# A minibinder against tick peptide-methionine (S)-S-oxide reductase

Target, peptide-methionine (S)-S-oxide reductase from Ixodidae: MILVPRGAVRLRPGVVRTRVGYTGGTTKDPTYRNLGDHTETVQLDYDPTKTDYKTLLDMFWGFHDPTACHKRQYMSAIFYHDKEQKAAAEESLKQQQKKIGKPVATKIMAAGTFYDAEDYHQKYLLRRNAALCESLKKAGLKNFKESHVAARLNGYCCGGGSLANFEAEREKLGLTDVQAVLVRQCMRS

Starting minibinder, 66 residues: METEEERWRRKRRQRLLLIILFFALYSYLREKGIDVTIKELRIIMFPIAKEMVERGIIDKDVLDEL

Backbone model:
Amino acid sequence: MILVPRGAVRLRPGVVRTRVGYTGGTTKDPTYRNLGDHTETVQLDYDPTKTDYKTLLDMFWGFHDPTACHKRQYMSAIFYHDKEQKAAAEESLKQQQKKIGKPVATKIMAAGTFYDAEDYHQKYLLRRNAALCESLKKAGLKNFKESHVAARLNGYCCGGGSLANFEAEREKLGLTDVQAVLVRQCMRS
Amino acid sequence: METEEERWRRKRRQRLLLIILFFALYSYLREKGIDVTIKELRIIMFPIAKEMVERGIIDKDVLDEL
């Protein structure tokens, strides 16, 4: 996984720029069917005012099995851009190793040239996935803020109810999973 | 008939697409001032990933890893 702080230009509102591609090897112009010695991975551009490198690394550990042994093309890897990222990646791996009873197989490597994956199927799947995500964001979060149901839920968010009472009533209130997450976050504050 | 290597390549790509979607939603929620845990993010993602299986975008066994 490659993490790049955002530059001055944002690519799209509400989405960190993300790309599938190939890196970590020595061959030129790798492809989907011929990765050479490169690893297939993601590059994430993020806004350091909204999140940070440590937080994104913690999410990295939660989204895959870092104990699975795979050949170089499909291994778990962190690609760092500088000494600060290297130190943070090494510390994050150390902490993850303490939590997991199996050997963590993740490799920490210096970032090199990143080759974008320009496969028709990938471009189609990424476009389709983004459209589904946008539709659910609009339906879930907008409806929650503008819903008359939100006025009834303010009691839970402002300390008028317990988490146990919320979970017991959740199904009766007809909350979406997104709305339930938002209420739980509010109650934790 | 798909070879074992072709299956591995396809599933690797599907897992990376789910990772992209997780970070996209995380970034969106953070932009709205909503801080979520990984567990909460998986709950939000599950209906989307289930629709991806129904549409043939990812395999069910990839969803089951979520």

The binder's long first helix lay across the target's strand residues E40, T41, V42 and L44 and against a target helix bearing L56, M59 and F63. Its arginine-rich early turns faced the target loops carrying Y32 and Y74, while the second binder helix reached target G62 and V181. All structures and outcomes here were predicted computationally, and none was tested by experiment.

Each round made one change to the template, meaning the best design up to that point.

## The third helix and the face toward target H64

Round 1 tried D61E, and the prediction stayed about level. Neither aspartate nor the longer glutamate held a steady contact with the target from this position in the binder's third helix. Contacts from binder L25 to target C133 and from binder Y28 to target L141 dropped away at no evident cost. The starting design remained the template.

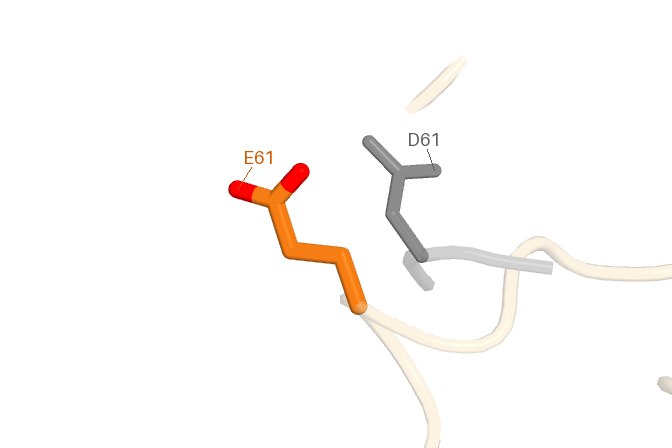
Binder change D61E, with the old side chain in gray and the new in orange; target residues, blue in the close-ups, are too distant to appear here. These views use one predicted model apiece and draw its polar contacts as dashes; the text counts only contacts that most of the models share.

In round 2, R15F came out ahead in the prediction. The arginine, on the first helix, had no lasting partner, whereas phenylalanine packed against target H64. The binder shifted, bringing its E31 against target P13 and its R42 against target F63, while its L17 and L25 lost their contacts. An aromatic ring probably suited the histidine's surface better than a flexible, charged chain, though the shift may also have contributed. R15F entered the template.

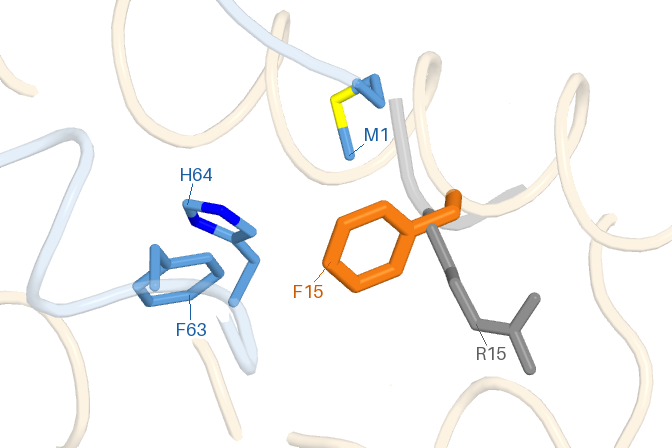
R15F, shown with target M1, F63 and H64.

## The target's strands and neighbouring loops

Round 3 introduced R12K, which was far less likely to bind, by the model. Binder R12 had rested against target M1, E40 and Y74 and hydrogen-bonded to the backbones of E40, Y74 and M75. With lysine, the binder could no longer be placed reliably. Since the charge was retained, the likely loss was arginine's flat guanidinium group, which can bridge carbonyls in a way that lysine's amine cannot easily match. R12 was kept.

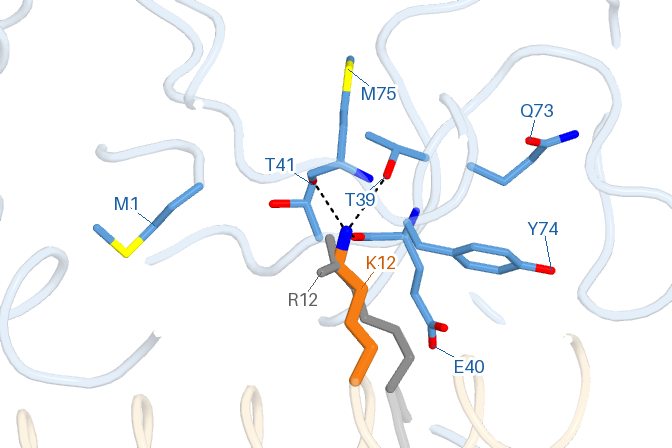
R12K among target residues including E40, Q73, Y74 and M75.

With I20A in round 4, the modelled interface deteriorated. Binder I20, midway along the first helix, had covered target strand residues T18, V20 and V42; alanine reached only T18. The binder moved and picked up other contacts, including a salt bridge from its R13 to target D119, but these apparently did not repay the lost nonpolar bulk. The change was dropped.

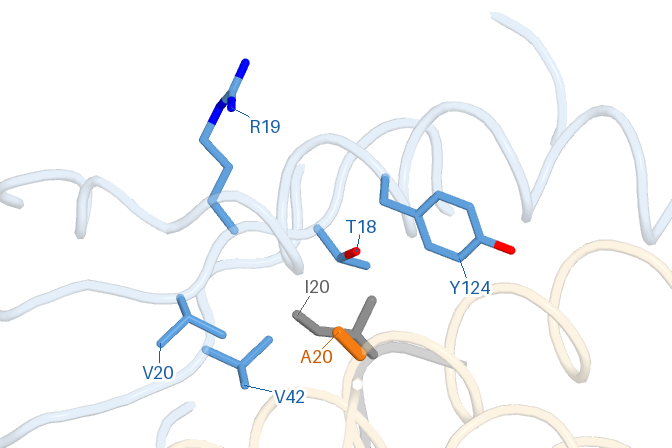
I20A beside target T18, R19, V20, V42 and Y124.

Round 5 tested I20V, with a predicted result much like the template's. Valine also touched only target T18, so the loss of target V20 and V42 could not alone explain the alanine result. Valine's branched side chain may have filled enough of the space, or the shifted pose may have compensated by placing binder E40 and I44 against target V181. The template retained isoleucine.

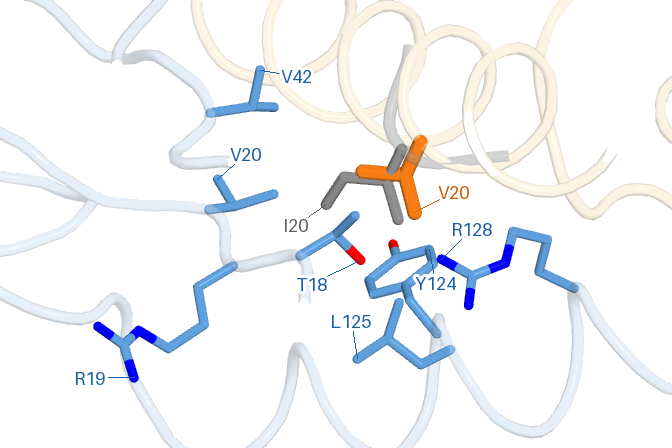
I20V with nearby target residues, including T18, V20, V42 and L125.

R9Y, in round 6, came out far behind in the prediction. Binder R9 had lain against target loop residues Y32 and R33, despite sharing a positive charge with R33. Tyrosine removed that possible repulsion, yet the model found no dependable placement for the binder. A rigid ring may have fitted this loop less well than arginine's flexible chain, but there were no reliable new contacts to confirm it. R9 stayed.

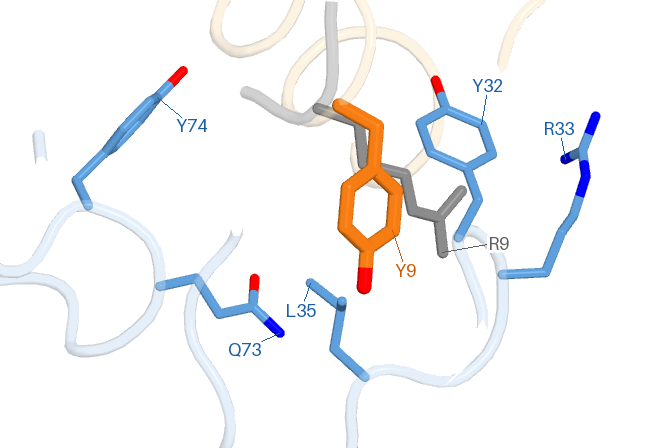
R9Y near target Y32, R33, L35, Q73 and Y74.

## The middle and far end of the first helix

Round 7 made R30P, and the design was predicted to bind more weakly. Binder R30, near the end of the first helix, had hydrogen-bonded to the backbone of target K50; proline found no steady partner. In the altered pose, binder R13 also lost its packing with target E40, and binder I38 with target G62. Proline lacks a backbone NH and may have disturbed the helix as well as removing the hydrogen bond. It was not adopted.

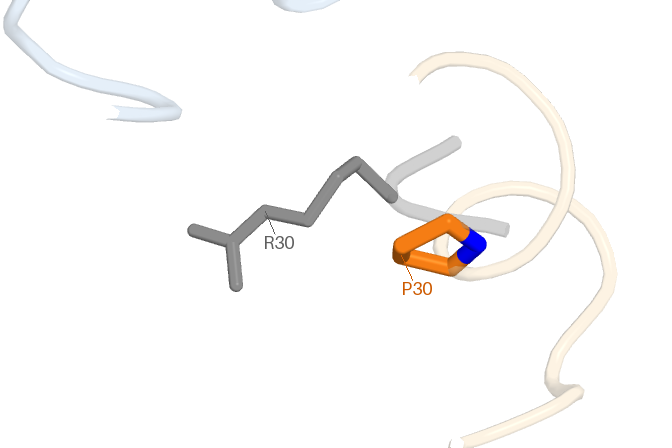
R30P, with the old binder overlaid on the new pose and no target residue near enough to draw.

In round 8, L18N made the design less likely to bind, by the model. Both leucine and asparagine only grazed target F63, so the direct contact explained little. The binder shifted, and its R13 gave up target V20, Y22 and Y32 while gaining Y124. Asparagine is a poorer helix former than leucine, which suggested an indirect effect through the binder's own structure. Leucine was retained.

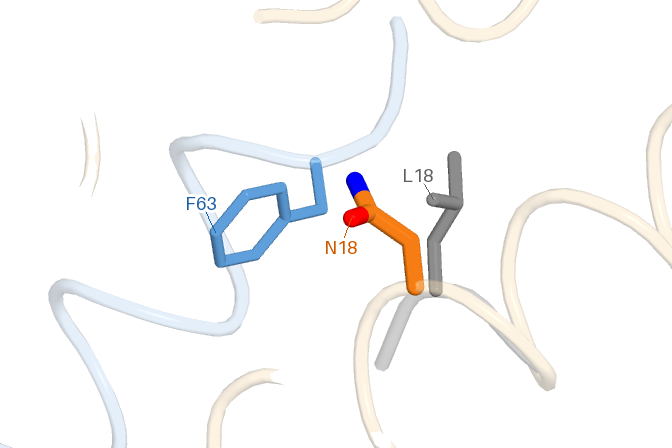
L18N next to target F63.

The change in round 9, E31D, made no appreciable difference to the prediction. The shorter acid still lay against target loop residue P13, although the pose moved. This peripheral contact seemed indifferent to the small loss of length, and the template kept E31.

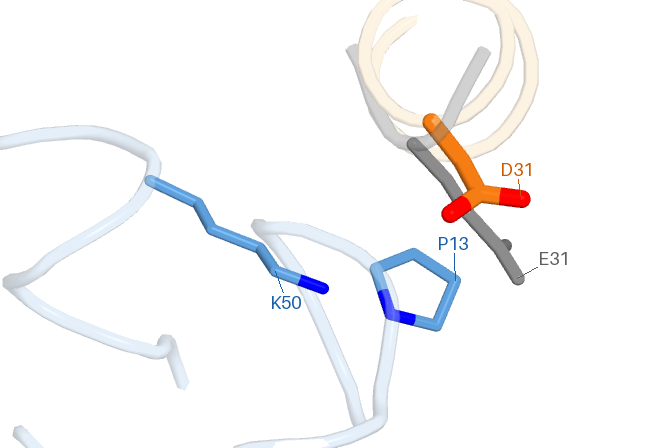
E31D with target P13 and K50, the old binder overlaid on the new pose.

## Around target F63 and the Y74 loop

Round 10 brought I19M, and the modelled interface improved. Binder I19 had sat against target V42 and F63; methionine kept both and also reached target M1. As the pose adjusted, binder F15 packed against target F63, binder R42 hydrogen-bonded to that residue's backbone, and binder Y28 met target K137, while binder R13 lost its packing with target E40. The longer, unbranched side chain probably fitted more easily between the target's strand and helix. I19M joined R15F in the template.

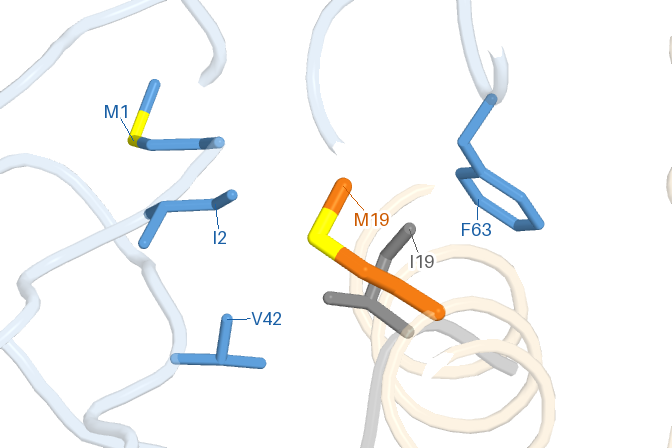
I19M alongside target M1, I2, V42 and F63.

W8Y, in round 11, was predicted to bind much more weakly. Binder W8, early in the first helix, had spanned target loop residues H70 and Y74, while tyrosine touched Y74 alone. The broader indole probably covered this loop better, though the visible contact loss was modest for so large an effect. Tryptophan stayed.

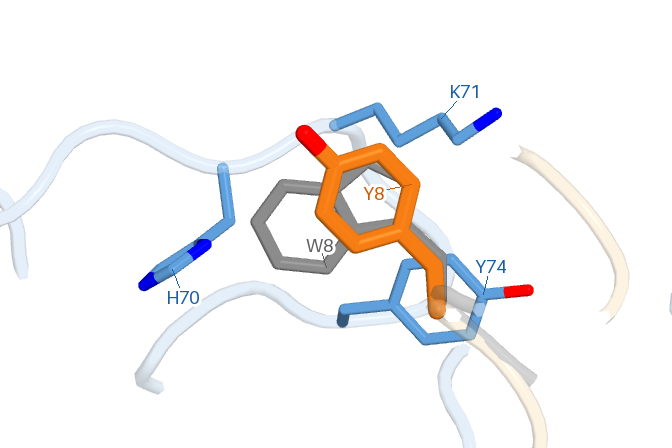
W8Y facing target H70, K71 and Y74.

Round 12 tried F22W, which came out far ahead in the prediction. Binder F22 had packed against target M59 and F63. Tryptophan preserved those contacts, added target G62 and hydrogen-bonded to the backbone of M59. Its indole offers both a larger nonpolar face and an NH donor that phenylalanine lacks, a plausible match for this target helix.

The binder also resettled: its W8 met target Q73, and its R9 gained target L35 and a hydrogen bond to the Y32 backbone. Binder E5 lost its polar links to target K71 and Y74, and binder R12 its packing with Y74, so the effect may not have been purely local. F22W was carried forward with R15F and I19M.

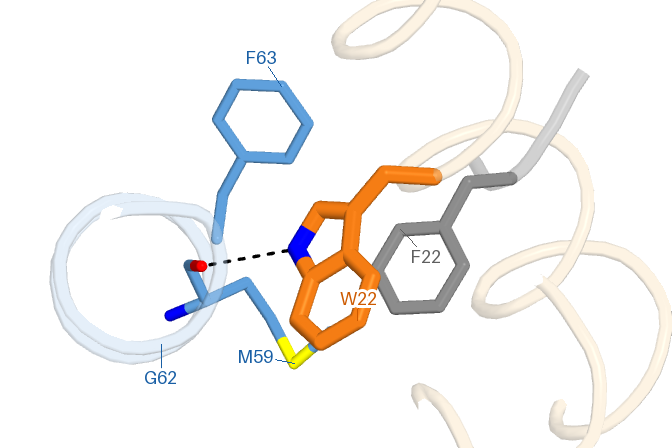
F22W against target M59, G62 and F63.

## The central face of the first helix and its loop contacts

With L16F in round 13, the modelled interface deteriorated sharply. Binder L16 had lain along target strand residues E40, T41 and V42. Phenylalanine kept E40 and T41 but traded V42 for Y74, and the accompanying shift separated binder W8 from target Q73 and binder R9 from target L35. The ring was probably too bulky or rigid for leucine's place on the strand. The change was discarded.

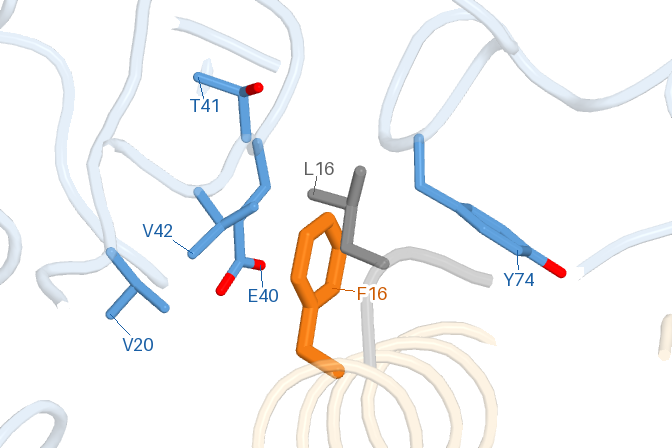
L16F with target V20, E40, T41, V42 and Y74.

Round 14 tested L17N, and predicted binding was essentially unchanged. Asparagine touched target L125 as leucine had. Elsewhere, gains such as a hydrogen bond from binder E65 to target H70 came with losses such as binder W8's contact with target Q73. Position 17 thus seemed to tolerate a polar residue that its neighbour, position 18, had not. L17 remained in the template.

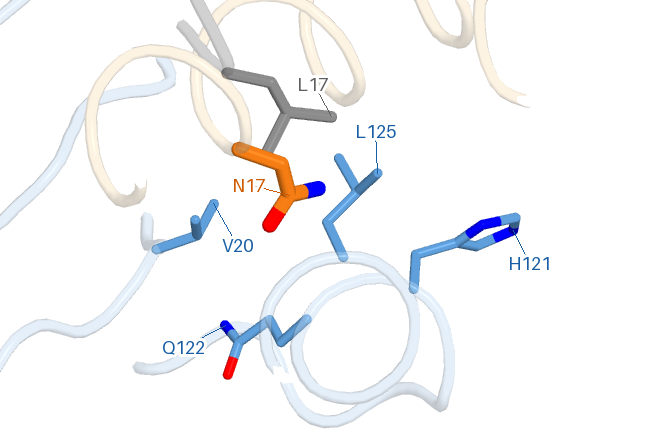
L17N near target V20, H121, Q122 and L125.

In round 15, W8F fell behind the template in the prediction. Binder W8 by then rested against target R72 and Q73; phenylalanine met Y74 instead, in a shifted pose that added a salt bridge between binder E6 and target R33. Both smaller aromatics had therefore fared worse than tryptophan, consistent with a need for its larger surface. They were tried on different templates, so the effect of tyrosine's hydroxyl could not be isolated. W8 was kept.

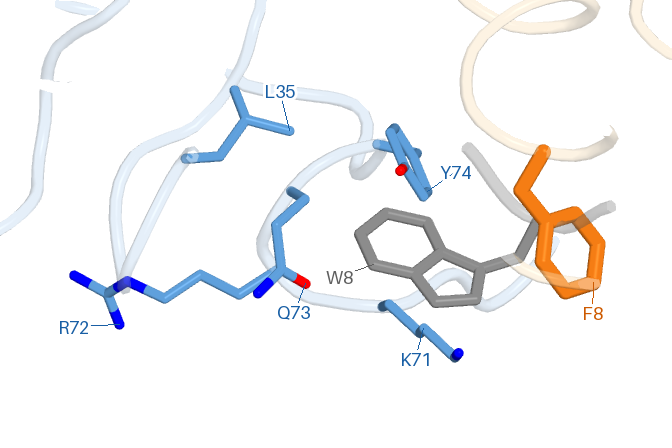
W8F beside target L35, K71, R72, Q73 and Y74.

Round 16 made M19Y, which was predicted to bind more weakly. In this template binder M19 touched target V42, F60 and F63; tyrosine exchanged F60 for M1. The binder moved, parting its W8, R9 and R13 from target Q73, L35 and Y32, respectively. Methionine's advantage over both branched isoleucine and rigid tyrosine suggested that this spot suited a flexible, nonpolar chain. M19 stayed.

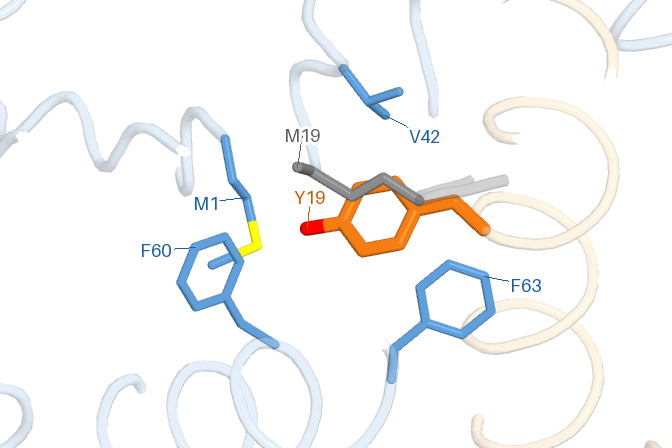
M19Y among target M1, V42, F60 and F63.

## The interface as a whole

The best design was the template from round 12, carrying R15F, I19M and F22W. It came out far ahead of the starting design in the prediction, with a confidently modelled interface.

Final design: METEEERWRRKRRQFLLLMILWFALYSYLREKGIDVTIKELRIIMFPIAKEMVERGIIDKDVLDEL

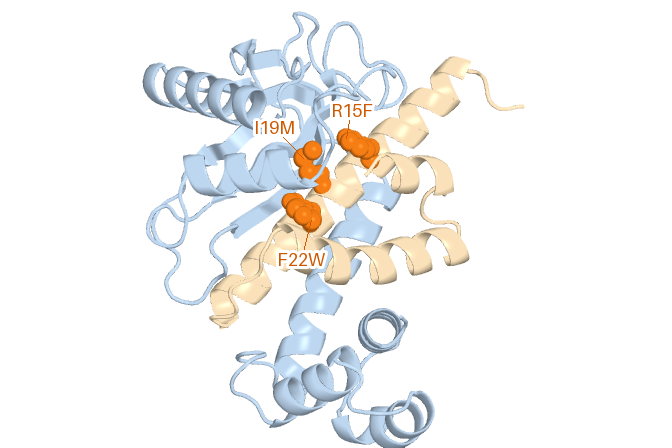
The final complex, with the target in pale blue, the binder in pale orange and the side chains that differ from the start as orange spheres.

The predictions favored a long binder helix with a nonpolar face fitted around target M59, F60, F63 and H64. That meant an aromatic ring at binder position 15, flexible methionine at 19 and, for the largest gain, tryptophan at 22, which combined packing with a hydrogen bond to the target backbone. Over the target's strands they favored aliphatic side chains: leucine at binder position 16 and isoleucine or valine at 20. Toward the target's loops they favored tryptophan at binder position 8 and arginines at 9, 12 and 30, each arginine bonding to target backbone. Binder R13, F23 and R42 also sat in the final interface but were never varied.

The model was indifferent to the binder changes tried at 17, 31 and 61. It disfavored smaller rings at 8, tyrosine at 9 or 19, phenylalanine at 16, alanine at 20, and the poor helix formers asparagine at 18 and proline at 30. Even lysine at 12 was strongly disfavored, suggesting that this target called for arginine's hydrogen-bonding geometry and that positive charge alone was not enough.